# Minibinder substitutions against a molybdenum cofactor oxidoreductase dimerisation domain

Target, a Terrabacteria protein containing this domain (possibly only part of the protein): MQREINPRDPRDVSGGVALTGVPLNAVIAEPRPGQVVPAGSVRVRGWAMGSAGRPLKAVEVSPTGGAEWIAARISAEETGWSWVLWEATLQLARGCHTLAVRATDVGGEVQPAEVSATWNVKGYNNNAWHRVTLRAE

Starting binder, 70 residues: QSLAIIQSMYGYLLNRTPNLSIEEKRFMYRKLKKEEAKMDLSGLSLEDQRKGRQAIRRVIDRLEADIAAQ

Structure prediction before any mutation:
Amino acid sequence: MQREINPRDPRDVSGGVALTGVPLNAVIAEPRPGQVVPAGSVRVRGWAMGSAGRPLKAVEVSPTGGAEWIAARISAEETGWSWVLWEATLQLARGCHTLAVRATDVGGEVQPAEVSATWNVKGYNNNAWHRVTLRAE
Amino acid sequence: QSLAIIQSMYGYLLNRTPNLSIEEKRFMYRKLKKEEAKMDLSGLSLEDQRKGRQAIRRVIDRLEADIAAQ
């Protein structure tokens, strides 16, 4: 099954409707928050999604809450918007860690480290780096 | 293909539905219906297959209800 594809930009195929309510985002799905994992090599997996169907250029994972980043390996998905699965292996010593993940789209937009709380304009549109705390033992 | 990833992704989308315009809801509804039809969970246990399909179905049902309430 192939196809075709009518328009190549999902924003255009919707008759001009952009999915502005679904921002650029990446999420750590495993390990889960608060999970205890064996110290050493820890596999981290999740998903990422581009805003308005924009393809992703990179997904990066941090073992240090954003102080340093490594590239995750991305697997393509055929979903009609630009989400991908990703994985990375981190080396974690015994102790507590805060992991983080961020995505960059092909236009160079990167998820922000923090989202301003000064303005609660409408519901949360929080696409700051997703962070997960865990313990390695 | 893991259940945790499926639940995380569709849980995220469910959480975004209040922030969507009606036009965005209709677009997402069409896309998710196609994804549901193509979803291949055969690598998971039968229980996990049910949970995975439930995750996407919850989003679709919420969108359908919101669209009907326009």

The target site combines a strand surface carrying Ala29, Glu30, Trp47 and Met49 with loops carrying Leu19 to Gly21, Trp81 to Trp83, and Asn125. The binder's first helix lies across Trp47, and its second meets Leu19, Trp81 and Trp83. All structures and binding outcomes here are computed, with none measured.

Each design is compared with the baseline, the best design up to that point. Substituted residues always belong to the binder, and the partners they contact belong to the target.

## Ser2→Gly, Glu24→Lys, Leu32→Phe

Ser2, near the N-terminus, hydrogen-bonds to Glu30. In helix 2, Glu24 packs against Leu19 and hydrogen-bonds to Thr20 and Gly21, while Leu32 grazes Trp81. The design scores far below the start. The pose shifts, Gly2 loses contact, Lys24 rests against Thr20 and Trp81, and Phe32 meets Trp83. Lysine cannot accept hydrogen bonds as glutamate does, which may contribute.

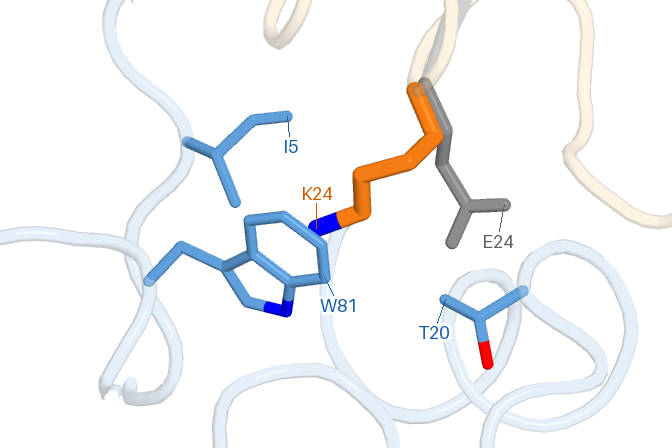
Glu24→Lys near target Ile5, Thr20 and Trp81, with the old binder laid onto the new pose (old side chain gray, new orange, target blue). These views use one predicted model apiece and draw its polar contacts as dashes; a bond that most other predictions lack is treated as absent in the text.

## Glu35→Lys

Glu35, in helix 2, lies against Trp83. Reversing its charge gives a predicted gain, and this design becomes the baseline. Lys35 keeps that contact, adding a salt bridge to Glu77 and a hydrogen bond to Ser82. A positive charge probably suits this acidic neighbourhood.

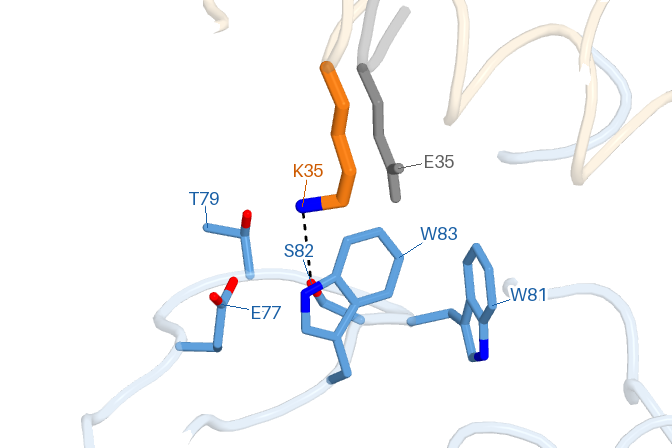
Glu35→Lys with target Glu77, Ser82 and Trp83.

## Pro18→Gly

Pro18, late in helix 1, has no lasting target contact. The design scores level with the baseline and is not kept. Gly18 makes no steady contact either, suggesting that this side chain matters little.

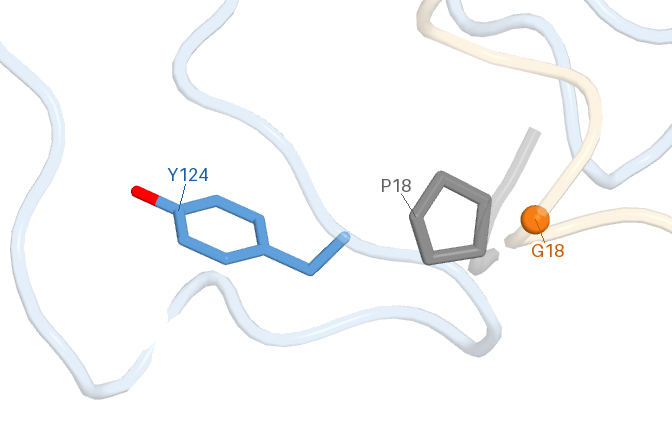
Pro18→Gly near target Tyr124.

## Ala4→Gly, Tyr12→Asn, Glu24→Val

In helix 1, Ala4 touches Glu30 and Tyr12 covers Asn25 and Trp47; Glu24 grips the Thr20 loop. A large predicted loss follows. Gly4 loses contact, Asn12 retains only Trp47, and Val24 sits against Thr20 and Gly21 without hydrogen bonds. Lost packing and lost polar contacts could both be responsible.

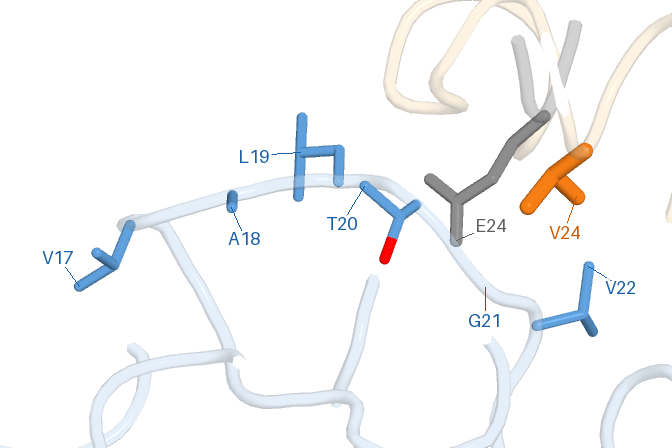
Glu24→Val beside target Leu19, Thr20 and Gly21.

## Ser8→His, Leu13→Met, Arg16→Glu

Along helix 1, Ser8 hydrogen-bonds to Trp47, Leu13 contacts Met49 and Trp81, and Arg16 hydrogen-bonds to Asn125 and the Gly21 backbone. This design is predicted to bind worse. In a shifted pose, His8 still bonds to Trp47 and Met13 meets Met49 and Trp83, but Glu16 only brushes the loops. Losing arginine's hydrogen-bond donors is one plausible cause.

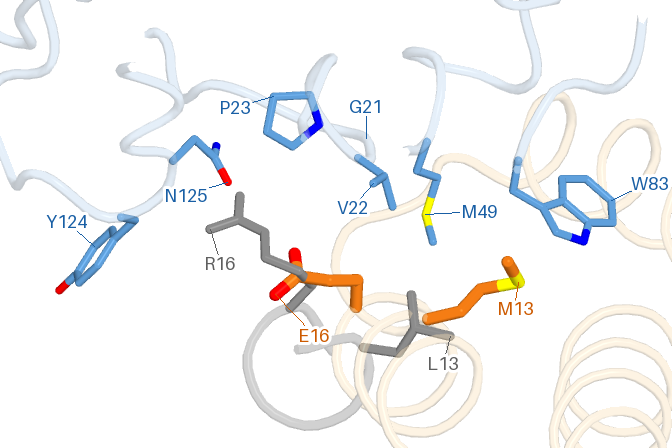
Arg16→Glu and Leu13→Met with target Gly21, Met49, Trp83 and Asn125.

## Tyr12→Phe, Leu20→Lys, Glu24→Gln

Tyr12 covers Asn25 and Trp47. Leu20, in the loop between the helices, rests on Gly21, which Glu24 also engages. The result scores below the baseline. The pose moves, Phe12 adds Val22, and Lys20 and Gln24 bond to the backbones of Thr20 and Leu19 respectively. Binder Arg16 loses its bond to Gly21, so a loosened hold on this loop may be the cost.

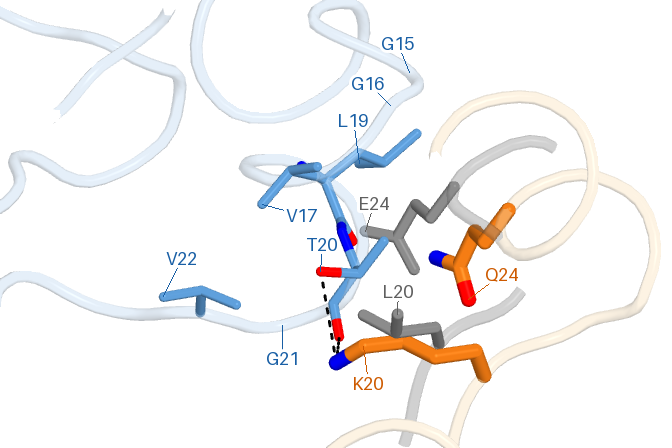
Glu24→Gln and Leu20→Lys along target Leu19, Thr20 and Gly21.

## Arg16→Asp, Asn19→Ile, Lys31→Phe

Arg16 bonds to Gly21 and Asn125, and Asn19 touches Tyr124. Lys31, in helix 2, lies on Trp81 and bonds to its backbone. The design scores far below the baseline. It has no reliable pose, so new contacts are unknown, though none of the replacement side chains can donate the original hydrogen bonds.

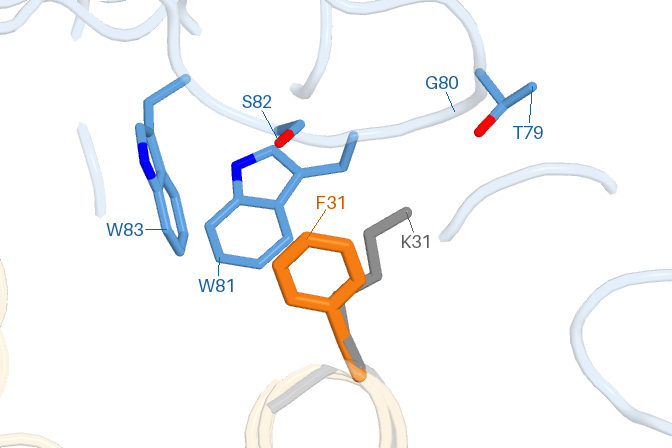
Lys31→Phe near target Trp81, with the variant laid onto the earlier pose.

## Ile5→Leu, Ser8→Pro, Leu32→Gly

Ile5, in helix 1, sits against Ala29, Gly46 and Trp47; Ser8 bonds to Trp47, and Leu32 touches Trp83. Together the substitutions bring a large predicted loss. The binder shifts: Leu5 meets Arg45, Gly46 and Leu85, Pro8 hardly reaches Trp47, and Gly32 loses contact. Proline and glycine may also destabilise their helices.

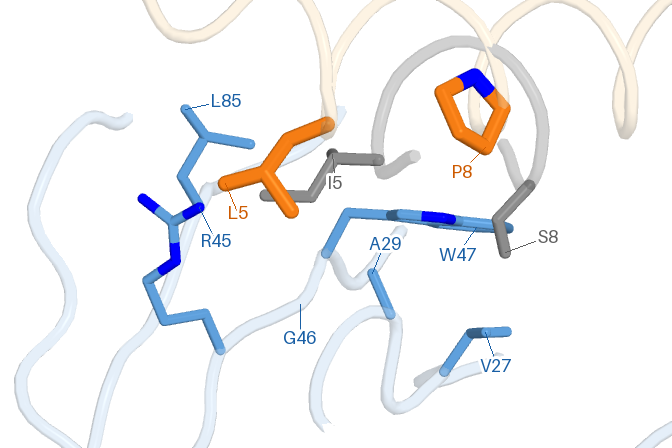
Ile5→Leu and Ser8→Pro with target Arg45, Gly46, Trp47 and Leu85.

## Gln1→Leu

The terminal Gln1 skims Leu85. Predicted binding is essentially unchanged, and the baseline stays. Leu1 makes the same glancing contact, probably too slight for hydrophobicity to help.

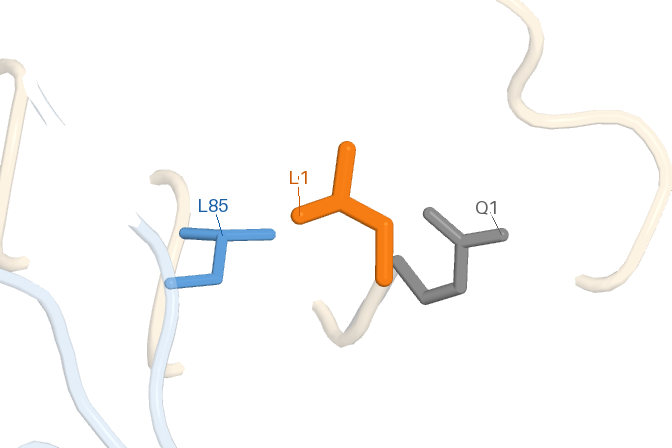
Gln1→Leu near target Leu85.

## Leu13→Arg, Leu32→Val, Lys34→Leu

Leu13 contacts Met49 and Trp81, Leu32 contacts Trp83, and Lys34 in helix 2 has no regular partner. The design is predicted to bind far worse. Arg13 touches only Trp83, and neither Val32 nor Leu34 holds a contact. Placing a charge in this nonpolar patch while shortening its neighbour probably weakens packing.

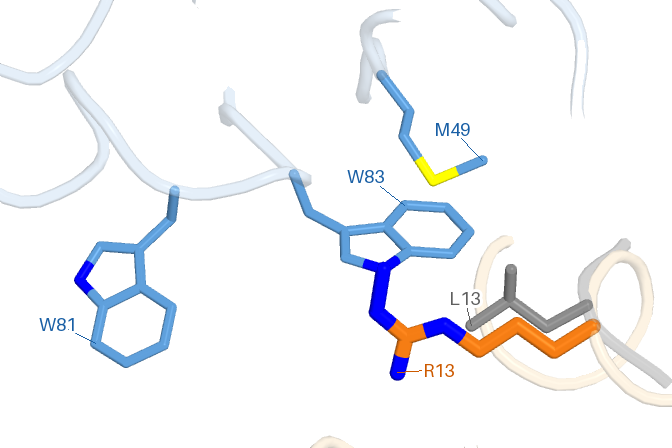
Leu13→Arg among target Met49, Trp81 and Trp83.

## Ile5→Tyr

Ile5 fits against Ala29, Gly46 and Trp47. Tyrosine scores below the baseline. It keeps Trp47, reaches Leu85 and hydrogen-bonds to Trp83, but leaves Ala29 and Gly46. The ring may fit this strand surface less well than a compact aliphatic side chain.

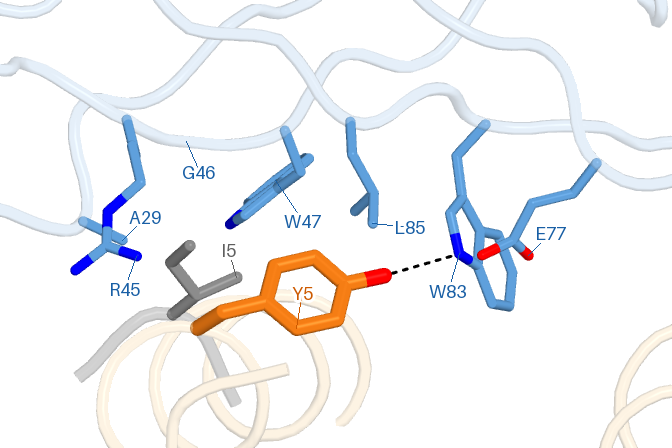
Ile5→Tyr with target Ala29, Trp47, Trp83 and Leu85.

## Ser2→Gln, Tyr12→Leu, Asn19→Ile

Ser2 bonds to Glu30, Tyr12 covers Asn25 and Trp47, and Asn19 touches Tyr124. The predicted loss is large. No dependable pose emerges, so contacts cannot explain it. Asn19→Ile is shared with the earlier design that lacked a reliable pose, but neither isolates it.

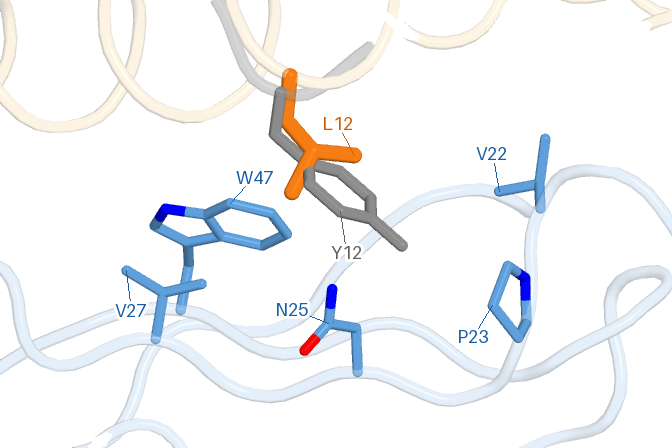
Tyr12→Leu near target Asn25 and Trp47.

## Met9→Ile, Pro18→Gly, Asn19→Ser

Met9, in helix 1, lies against Trp47 and Trp83; Pro18 has no partner, and Asn19 touches Tyr124. This design is predicted to bind better, and all three substitutions enter the baseline. Ile9 keeps both tryptophans, Gly18 stays free, and Ser19 grazes Gly21. Pro18→Gly was neutral alone, which hints at the other two, but the contacts do not explain the gain.

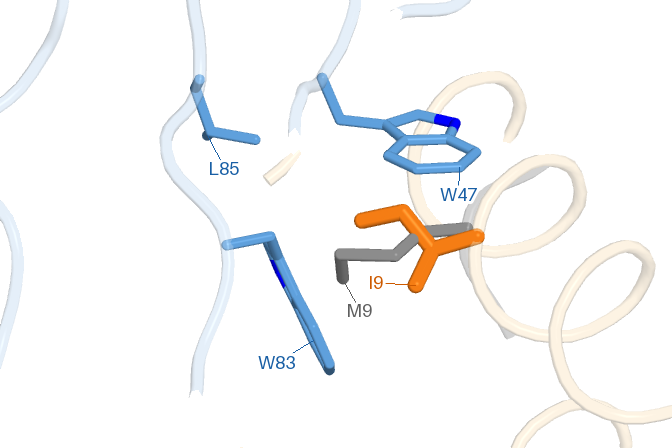
Met9→Ile with target Trp47, Trp83 and Leu85.

## Leu20→Arg

Leu20 rests on Gly21. Arginine here scores far below the new baseline. Arg20 bonds to the Thr20 backbone instead, while binder Arg16 loses its bond to Asn125 and binder Glu24 loses its bond to Gly21. As with lysine earlier, a long cationic side chain seems to disturb the neighbouring hydrogen bonds.

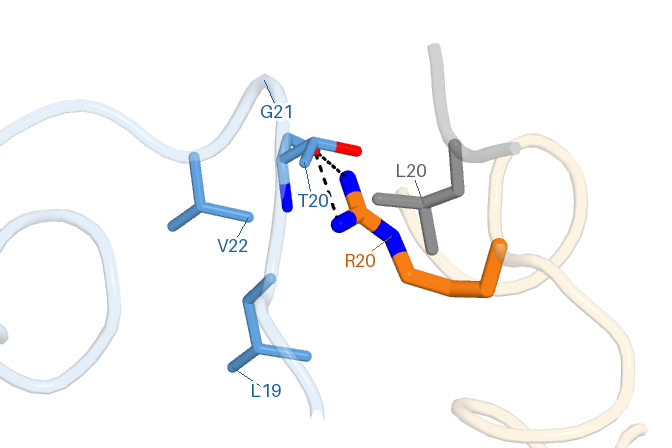
Leu20→Arg beside target Thr20 and Gly21.

## Ile5→Leu, Arg16→Phe, Glu23→Tyr

Ile5 now contacts Ala29 and Arg45, Arg16 bonds to Gly21 and Asn125, and Glu23 in helix 2 has no steady partner. The outcome is a predicted loss. Leu5 spreads across Ala29, Gly46, Trp47 and Leu85, Phe16 lies along Gly21 to Pro23 and Asn125, and Tyr23 stays free. Broader packing may not make up for arginine's hydrogen bonds.

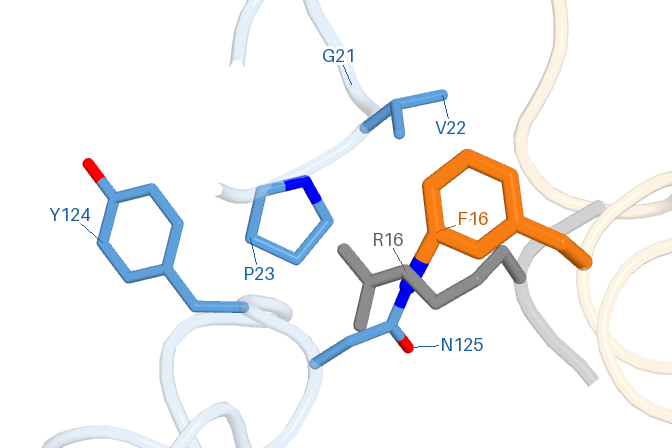
Arg16→Phe with target Gly21, Val22, Pro23 and Asn125.

## Ser8→Asn

Ser8 hydrogen-bonds to Trp47. With asparagine, the design is predicted to bind far worse. The bond survives, but binder Ala4 loses Glu30. The larger side chain may alter how the helix sits, although the contact changes seem small for such a drop.

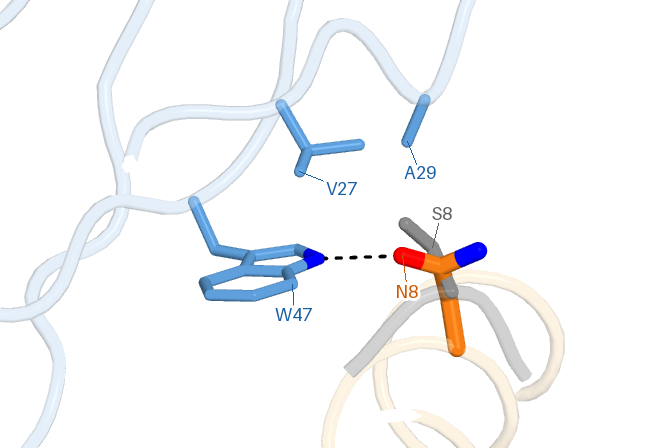
Ser8→Asn with target Val27, Ala29 and Trp47.

## Ile5→Thr, Phe27→Glu, Lys31→Leu

Ile5 contacts Ala29 and Arg45. In helix 2, Phe27 touches Val17, Leu19 and Trp81, and Lys31 lies on Trp81. The design scores below the baseline. Thr5 makes only faint contacts, Glu27 loses Trp81, and Leu31 keeps it. Reduced hydrophobic packing at positions 5 and 27 is a likely contributor.

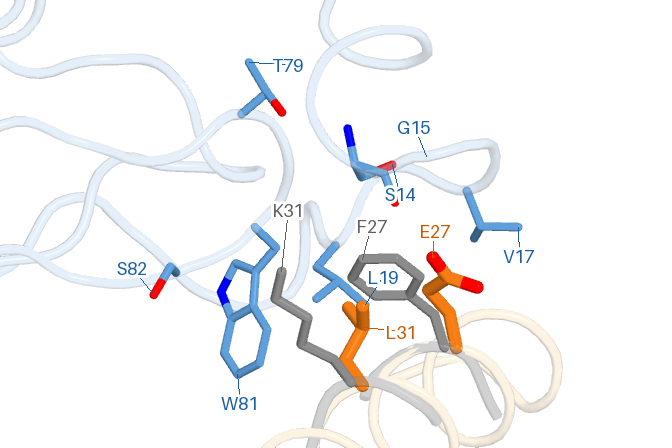
Phe27→Glu and Lys31→Leu with target Val17, Leu19 and Trp81.

## Ser8→Gln

Ser8, bonded to Trp47, takes a longer amide side chain. A large predicted loss results. Gln8 retains the bond, but binder Ser2 and Ala4 both lose Glu30, and binder Tyr12 loses Asn25. Histidine and asparagine also kept the bond while Ala4 lost contact, suggesting that serine lets the helix sit properly.

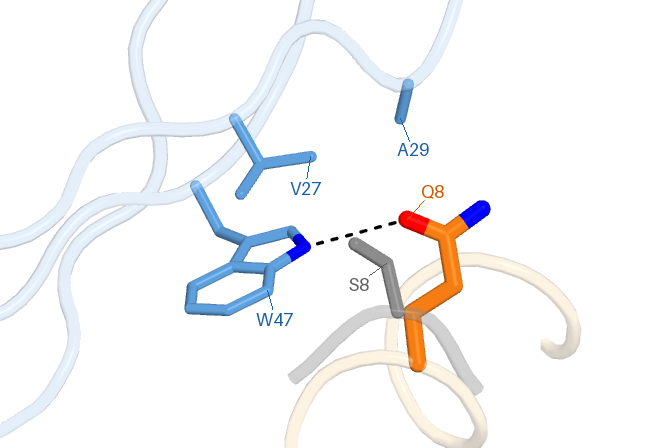
Ser8→Gln with target Val27, Ala29 and Trp47.

## Ile9→Met, Phe27→Tyr, Lys35→Glu

Ile9 contacts Trp47 and Trp83, and Phe27 contacts Val17, Leu19 and Trp81. Lys35 touches Trp83, bonds to Ser82 and now pairs with Glu78. The design scores far below the baseline. Met9 keeps both tryptophans, Tyr27 loses Val17, and Glu35 has only marginal contacts. The lost salt bridge probably contributes, given the earlier result for Glu35→Lys alone.

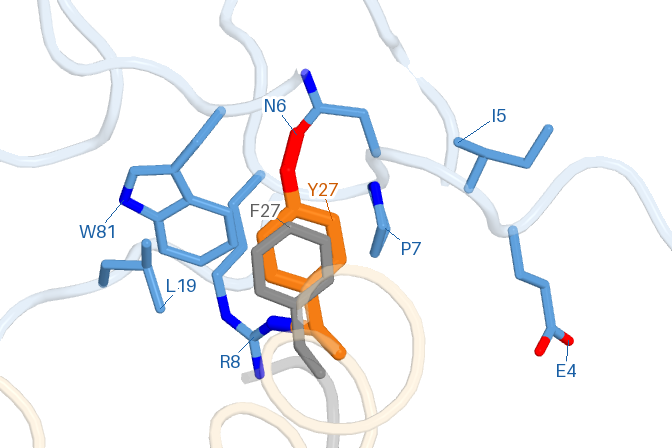
Phe27→Tyr near target Leu19 and Trp81.

## The best design and what the target favors

The best design carries Met9→Ile, Pro18→Gly, Asn19→Ser and Glu35→Lys. It scores far above the start, with a confidently modelled interface.

Final binder: QSLAIIQSIYGYLLNRTGSLSIEEKRFMYRKLKKKEAKMDLSGLSLEDQRKGRQAIRRVIDRLEADIAAQ

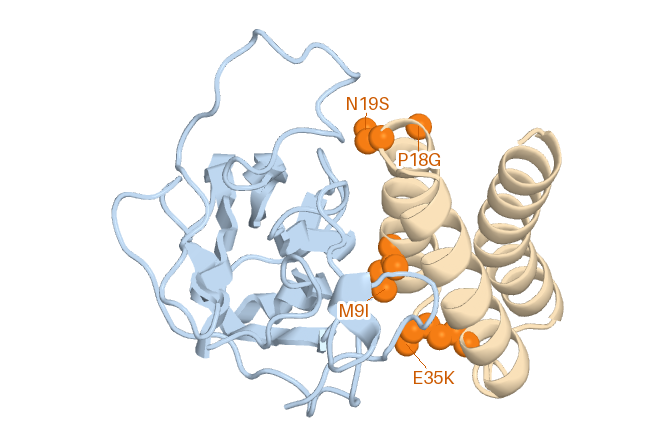
The final complex, with the target pale blue, the binder pale orange and side chains that differ from the start as orange spheres.

Single substitutions give the clearest guidance. The predictions favor a positive charge at binder position 35 near target Glu77 and Glu78, a small serine at 8 beside target Trp47, a compact aliphatic residue at 5 over target Ala29, and leucine at 20 against target Gly21. They disfavor amides at 8, tyrosine at 5 and arginine at 20, even though each forms a hydrogen bond. Binder positions 1 and 18 tolerate the substitutions tried.

Combined substitutions support the rest less directly. The predictions favor binder Arg16 as a donor to target Gly21 and Asn125, and binder Glu24 as an acceptor from the target's Thr20 loop. They also favor covering the target's tryptophans with aliphatic side chains at binder positions 9, 13 and 32 and aromatic ones at 12 and 27. Putting charges into that nonpolar surface, shrinking the side chains that cover it, or placing proline mid-helix accompanies predicted losses.